# Mutating a nanobody against a colicin D immunity domain protein

The target is a colicin D immunity protein domain-containing protein from *Thermoanaerobacterium*.

Target sequence: MSNVAMQLIEICRKYVNNNLNINEFIEDFQVLYEQKQDLLTDEEMSLFDDIYMACEYYEQDENIRNEYHLYIGENELRQKVQKLVKKLAA

Starting nanobody, numbered sequentially along the chain: EVQLVESGGGLVQPGRSLTLSCAASGSTDYIGRMGWYRQAPGKQRELVAAIIGGSTGYADSVKGRFTISRDNAKNSIYLQMNSLRPEDTALYYCARKSSYLGGGYYWGQGTQVTVSS

In silico complex, binder last:
Amino acid sequence: MSNVAMQLIEICRKYVNNNLNINEFIEDFQVLYEQKQDLLTDEEMSLFDDIYMACEYYEQDENIRNEYHLYIGENELRQKVQKLVKKLAA
Amino acid sequence: EVQLVESGGGLVQPGRSLTLSCAASGSTDYIGRMGWYRQAPGKQRELVAAIIGGSTGYADSVKGRFTISRDNAKNSIYLQMNSLRPEDTALYYCARKSSYLGGGYYWGQGTQVTVSS
């Protein structure tokens, strides 16, 4: 894995292990991805883009999530991140 | 840092139309969530319409009457408001979700829409 990919997965591990709250995770992950995605391989970019977009669809307000079909909550975001961390640990 | 400038508000009669515009400046190279919110006096700010990538969403109270659109070349979003009702009276805000705010929002100053006879 590239150095940037290693940094992105470490941010994901910190979130899964509760060393970052969701707002800290979103900021750290999205800012790094936005700044350095051109240093990722196409395969690495494919892996992390799904997490980037999940952060975009995250909405903390339950009333908004219930009214709009395309938003996700923290549980769904966490499950996507956990799946990636487990996949890359294998 | 992102700056958002709304325009197009005004006083109109019920049944008429308005188009709101929001120009964004700053670091906005990535597709992200932008939206229109409104706040009537004494009420909480509510989401009216949002655009994420190529997908749009609308509050039930405005479906079929309002349309959000985006022009990436102008870094702008628009809200076409048709068949306006007195209950649409509010201060309308443009909002941009920001990675630098942990998924929080930059807000514009707002543009007033008043629908009255």

Every structure and effect on binding described here is a computational prediction, not a measurement.

## 1. A59R

Can framework Ala59 become a long, charged arginine? A59R is expected to hurt, so the starting design remains the current lead. Ala59 hydrogen-bonds to target Tyr68 through its backbone. The mutant cannot be placed reliably on the target, leaving the cause unclear.

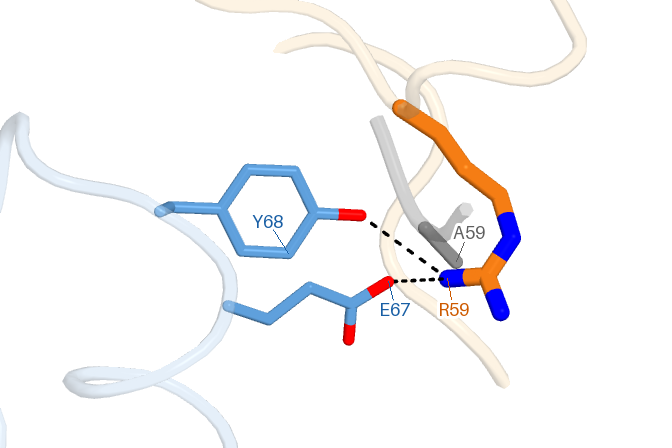
A59R beside target Glu67 and Tyr68, with the old side chain gray, the new one orange and target residues blue. Here and below, any dashes link polar atoms that lie close in one sampled model; only those that persist from model to model count as bonds in the text.

## 2. Y100L

Can leucine stand in for Tyr100 in CDR3? Y100L ranks lower and is dropped. The tyrosine rests against target Val31. A smaller side chain might cover that hydrophobic spot less well, but the mutant's placement is too uncertain to tell.

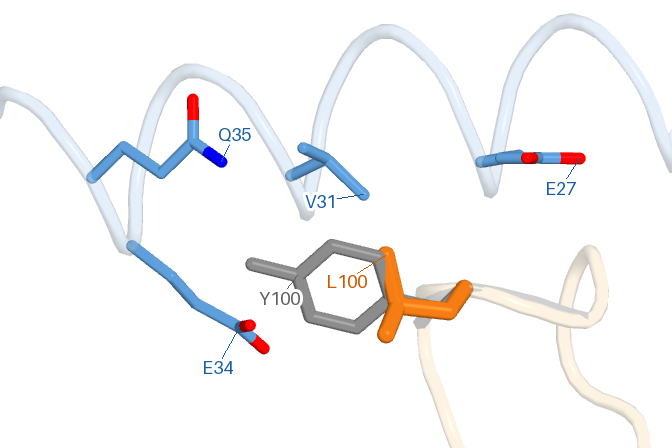
Y100L with target Glu27, Val31, Glu34 and Gln35.

## 3. S55D

What happens when Ser55 in CDR2 becomes aspartate? S55D is predicted to boost binding greatly and becomes the current lead. Serine only grazes target Leu70, whereas aspartate lies against target Tyr57 and hydrogen-bonds to it. A carboxylate is a good acceptor for a tyrosine hydroxyl, which may explain the gain. Binder Lys97 also acquires a salt bridge to target Glu56.

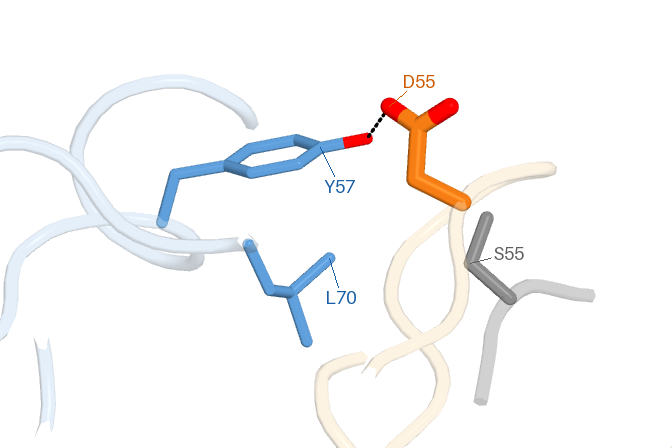
S55D with target Tyr57 and Leu70.

## 4. G32H/G57D

What if Gly32 in CDR1 becomes histidine and Gly57 in CDR2 becomes aspartate? G32H/G57D ranks about level with the current lead and is not kept. Both glycines scarcely reach the target. His32 meets target Tyr52, Met53 and Glu56, while Asp57 contacts target Tyr68 and Leu70 and bonds to the His69 backbone. Losses elsewhere, including binder Ile52's backbone bond to target Tyr57, may offset these additions.

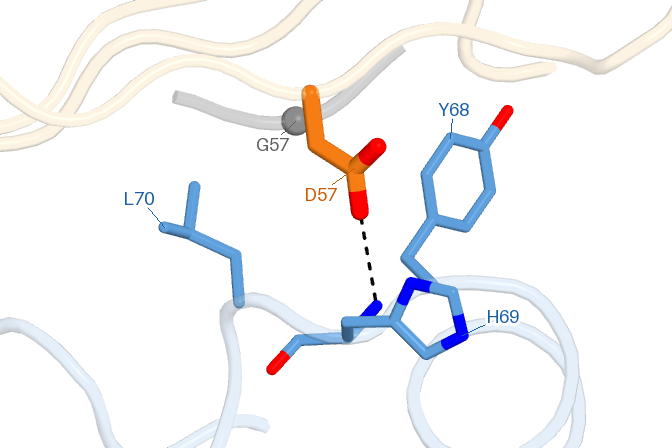
G57D with target Tyr68, His69 and Leu70.

## 5. G53L/Y100F

How does G53L in CDR2 fare alongside Y100F in CDR3? The predicted effect is negative, and both are dropped. Leu53 presses against target Met53, Glu56 and Tyr57, where glycine made little contact, and Phe100 stays on target Val31. However, binder Ile52 loses target Leu70, and Leu47 loses its backbone bond to target Tyr68. Neither mutation can be blamed alone.

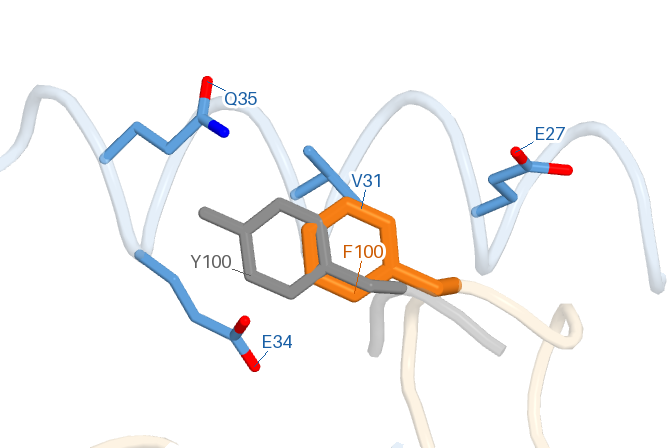
Y100F with target Glu27, Val31, Glu34 and Gln35.

## 6. Y30G

What does removing the side chain of Tyr30 in CDR1 do? Y30G is predicted to be severely damaging and is rejected. The tyrosine hydrogen-bonds to target Tyr33 and Asp49 and nestles among Tyr33, Gln37 and Tyr52. Glycine holds no lasting contact, so this loop probably loses an anchor. Binder Lys97's salt bridge to target Glu56 also disappears.

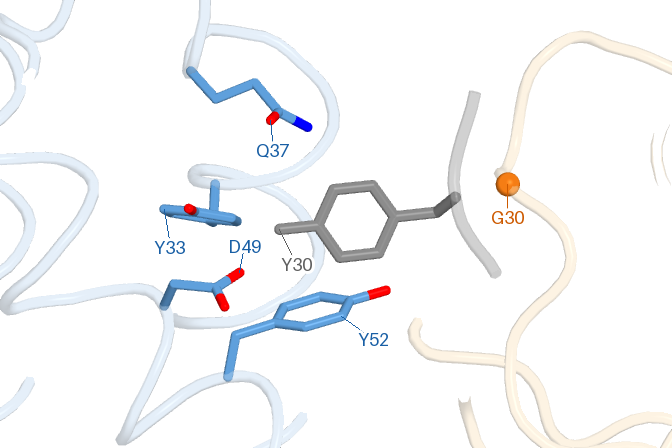
Y30G with target Tyr33, Gln37, Asp49 and Tyr52.

## 7. Y100L

How does Y100L behave now that the binder carries Asp55? It is predicted to be tolerated, though it is not adopted. Leucine preserves the contact with target Val31, while binder Lys97 and Ser99 shed some polar interactions. The same mutation ranks lower in the starting design, so Asp55 may make the interface more forgiving.

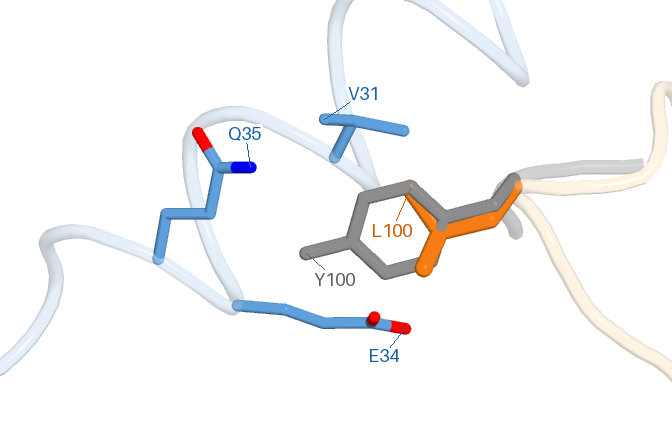
Y100L with target Val31, Glu34 and Gln35.

## 8. Y100P

And proline at the same position? Y100P ranks far lower, so Tyr100 stays, along with its contact to target Val31. No dependable complex emerges for the mutant. Proline restricts the backbone and lacks an amide hydrogen, so it may distort CDR3 in a way leucine does not.

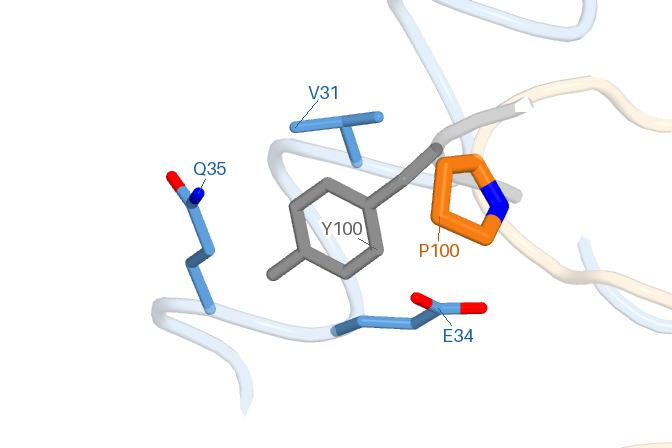
Y100P with target Val31, Glu34 and Gln35.

## 9. R33A/Y100K

What if R33A removes a positive charge from CDR1 while Y100K adds one to CDR3? The pair is expected to help and joins the current lead. Arg33 forms a salt bridge with target Glu59, bonds to the backbone of Glu56 and Tyr58, and leans on Glu56 and Tyr71. Alanine keeps only the bond from its own backbone to target Glu56.

Lys100 merely brushes target Glu27 and Val31, giving up tyrosine's firmer contact with the valine. These losses do not explain the gain, although binder Leu47 now reaches target Tyr71 and Asp55 reaches target Leu70. The credit belongs to the two mutations jointly.

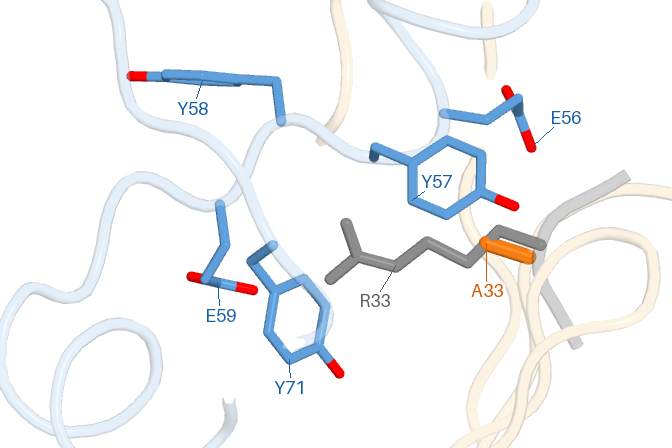
R33A with target Glu56, Tyr57, Tyr58, Glu59 and Tyr71.

## 10. S99H

Does histidine suit the place of Ser99 in CDR3? S99H is predicted to diminish binding and is set aside. Serine sits against target Gln30 and hydrogen-bonds to Glu34. Histidine bonds to target Gln30 instead, which suggests that a small hydroxyl paired with the glutamate is the better fit.

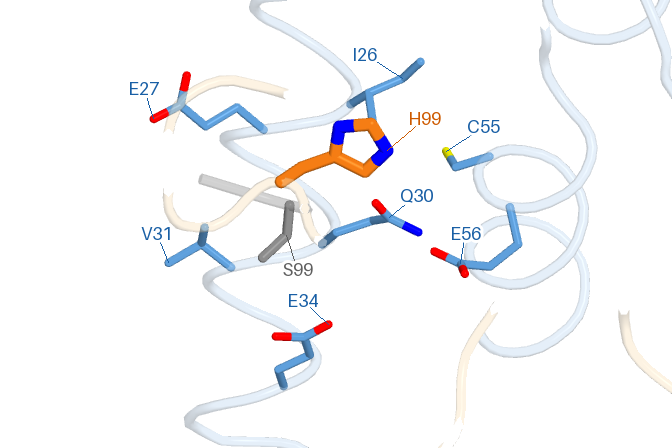
S99H with target residues including Gln30, Glu34 and Glu56.

## 11. Y30F/G53N

What comes of combining Y30F in CDR1 with G53N in CDR2? The predicted effect is neutral, and the current lead stands. Phe30 retains tyrosine's contacts with target Glu34 and Tyr52 and adds Gln37. Asn53 settles against target Met53, which glycine only skims. In this combination, the ring at binder position 30 seems to serve without its hydroxyl.

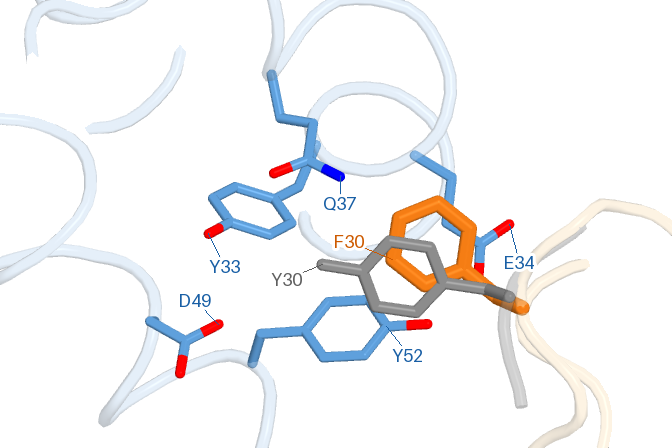
Y30F with target Tyr33, Glu34, Gln37, Asp49 and Tyr52.

## 12. S99Y

How does tyrosine compare with the binder's Ser99? S99Y ranks lower, so serine stays. The ring reaches target Ile26, Gln30 and Glu56 and hydrogen-bonds to Glu56, but the bond to Glu34 is lost. As with histidine, binder Leu47 parts from target Tyr71 and Asp55 from target Leu70, hinting that bulk here shifts the whole nanobody.

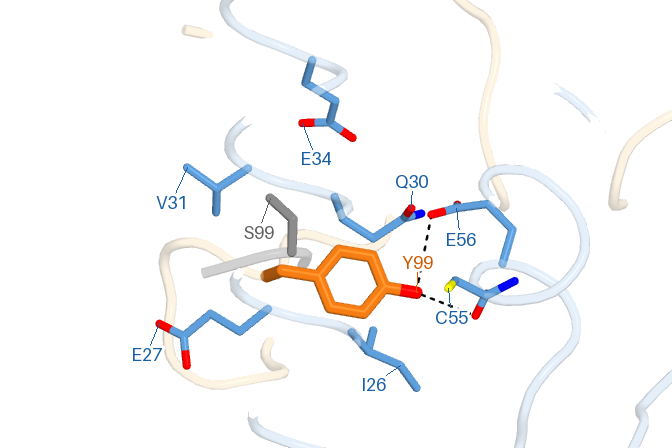
S99Y with target residues including Ile26, Gln30, Glu34 and Glu56.

## 13. G32H

What does G32H in CDR1 do by itself? It is predicted to be advantageous and is carried forward. Glycine hardly meets target Glu56, whereas histidine lies against it and hydrogen-bonds to both Glu34 and Glu56. The imidazole's nitrogens plausibly suit this acidic patch. Mutant 4 also differs at binder positions 33, 57 and 100, so its neutral result cannot be pinned on Asp57.

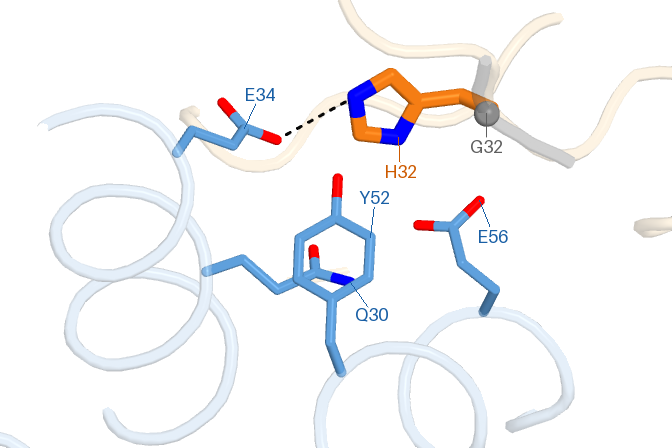
G32H with target Gln30, Glu34, Tyr52 and Glu56.

## 14. D55G

What if Asp55 in CDR2 is cut back to glycine? D55G is expected to hurt badly and is discarded. The hydrogen bond and packing with target Tyr57 vanish, and only a faint contact with Leu70 remains. Binder Ile52 also loses its backbone bond to target Tyr57. Together with mutant 3, this suggests that aspartate holds CDR2 against that tyrosine.

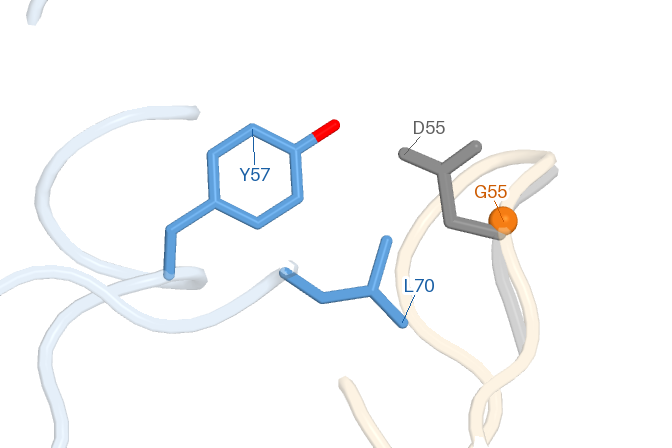
D55G with target Tyr57 and Leu70.

## 15. Y30N/D55L

How does the binder respond to Y30N in CDR1 plus D55L in CDR2? The predicted effect is strongly negative, and neither is kept. In the current lead, Tyr30 engages target Glu34, Gln37 and Tyr52, and Asp55 engages target Tyr57 and Leu70. Asparagine lacks the ring and leucine's side chain cannot hydrogen-bond, but without a trustworthy model of the complex, either explanation is conjecture.

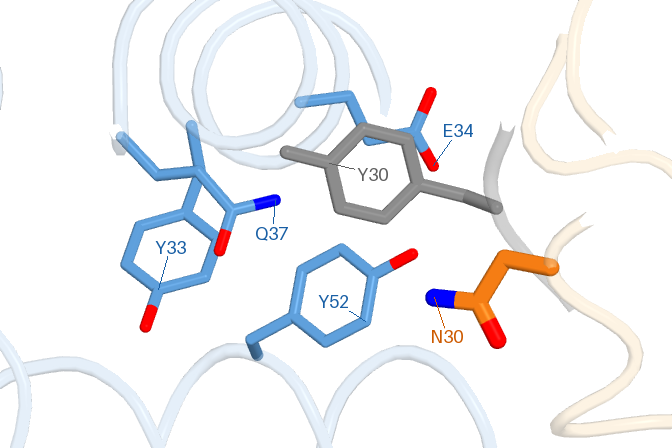
Y30N with target Tyr33, Glu34, Gln37 and Tyr52.

## 16. Y30G/K100L

What about Y30G in CDR1 together with K100L in CDR3? The pair is predicted to be tolerated, leaving the current lead in place. Gly30 gives up target Glu34 and Gln37 and only grazes Tyr52. Leu100, like lysine, hardly reaches target Glu27 or Val31.

Binder His32, absent from mutant 6, gains a hydrogen bond to target Tyr52 and may compensate for the missing ring, although K100L or the other intervening mutations could contribute.

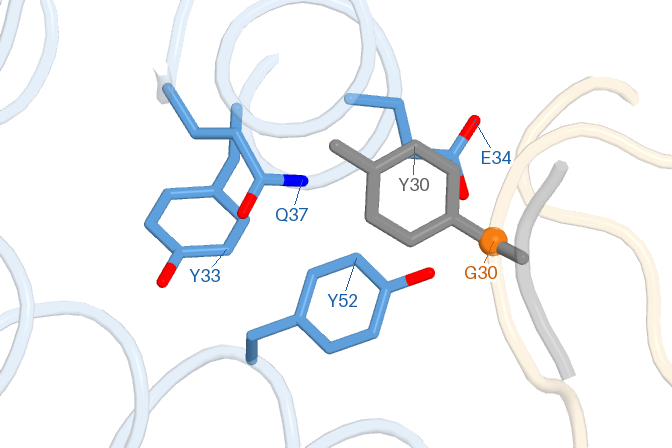
Y30G with target Tyr33, Glu34, Gln37 and Tyr52.

## 17. G57I/K97Y

What follows from G57I in CDR2 with K97Y in CDR3? This mutant ranks far lower and is rejected. Gly57 lies lightly beside target Tyr68 and Leu70, while Lys97 hydrogen-bonds to the backbone of target Cys55, Glu56 and Tyr58. Tyrosine probably cannot match an ammonium group among those carbonyls, and isoleucine might crowd its neighbors. The mutant has no reliable placement, so the cause stays open.

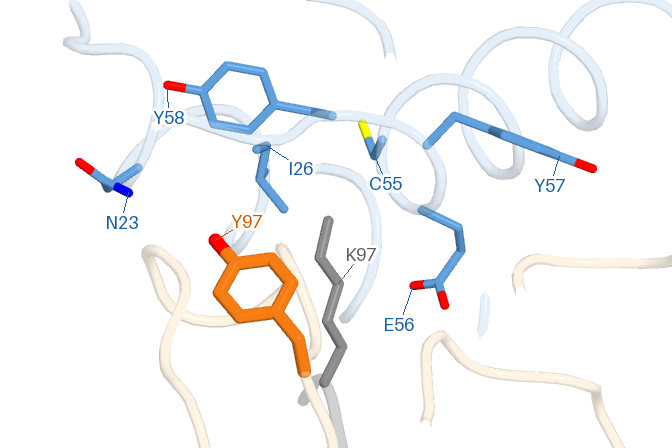
K97Y, laid onto the earlier design's pose, with target Asn23, Ile26, Cys55, Glu56, Tyr57 and Tyr58.

## What the predictions favor

The best design overall is mutant 13, which carries G32H/R33A/S55D/Y100K. It ranks far above the start and has a confidently predicted interface.

Final sequence: EVQLVESGGGLVQPGRSLTLSCAASGSTDYIHAMGWYRQAPGKQRELVAAIIGGDTGYADSVKGRFTISRDNAKNSIYLQMNSLRPEDTALYYCARKSSKLGGGYYWGQGTQVTVSS

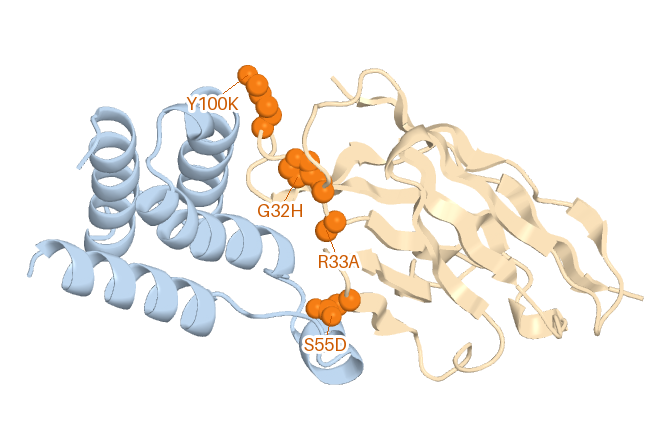
The whole final complex, with the target pale blue, the binder pale orange and side chains that differ from the start as orange spheres.

Against the target's acidic residues and nearby backbone, the predictions favor hydrogen-bond donors. His32 spans target Glu34 and Glu56, a small Ser99 meets target Glu34, Tyr105 meets target Glu59, and Lys97 reaches the backbone around target Glu56. Binder position 33 bonds through its backbone, so alanine suffices, at least alongside Lys100.

Against the target's tyrosine-rich patch, they favor Asp55 bonding to target Tyr57, with hydrophobic Ile52 and Leu47 covering target Tyr57, Tyr68, Leu70 and Tyr71. An aromatic ring at binder position 30 suits the surface near target Gln37 and Tyr52, though its importance depends on the other residues present.

In the binder, the predictions argue against bulky rings at 99, proline at 100, and glycine or serine at 55. Arginine at 59 and the pairs G53L/Y100F, Y30N/D55L and G57I/K97Y are also disfavored in the backgrounds where they are tried.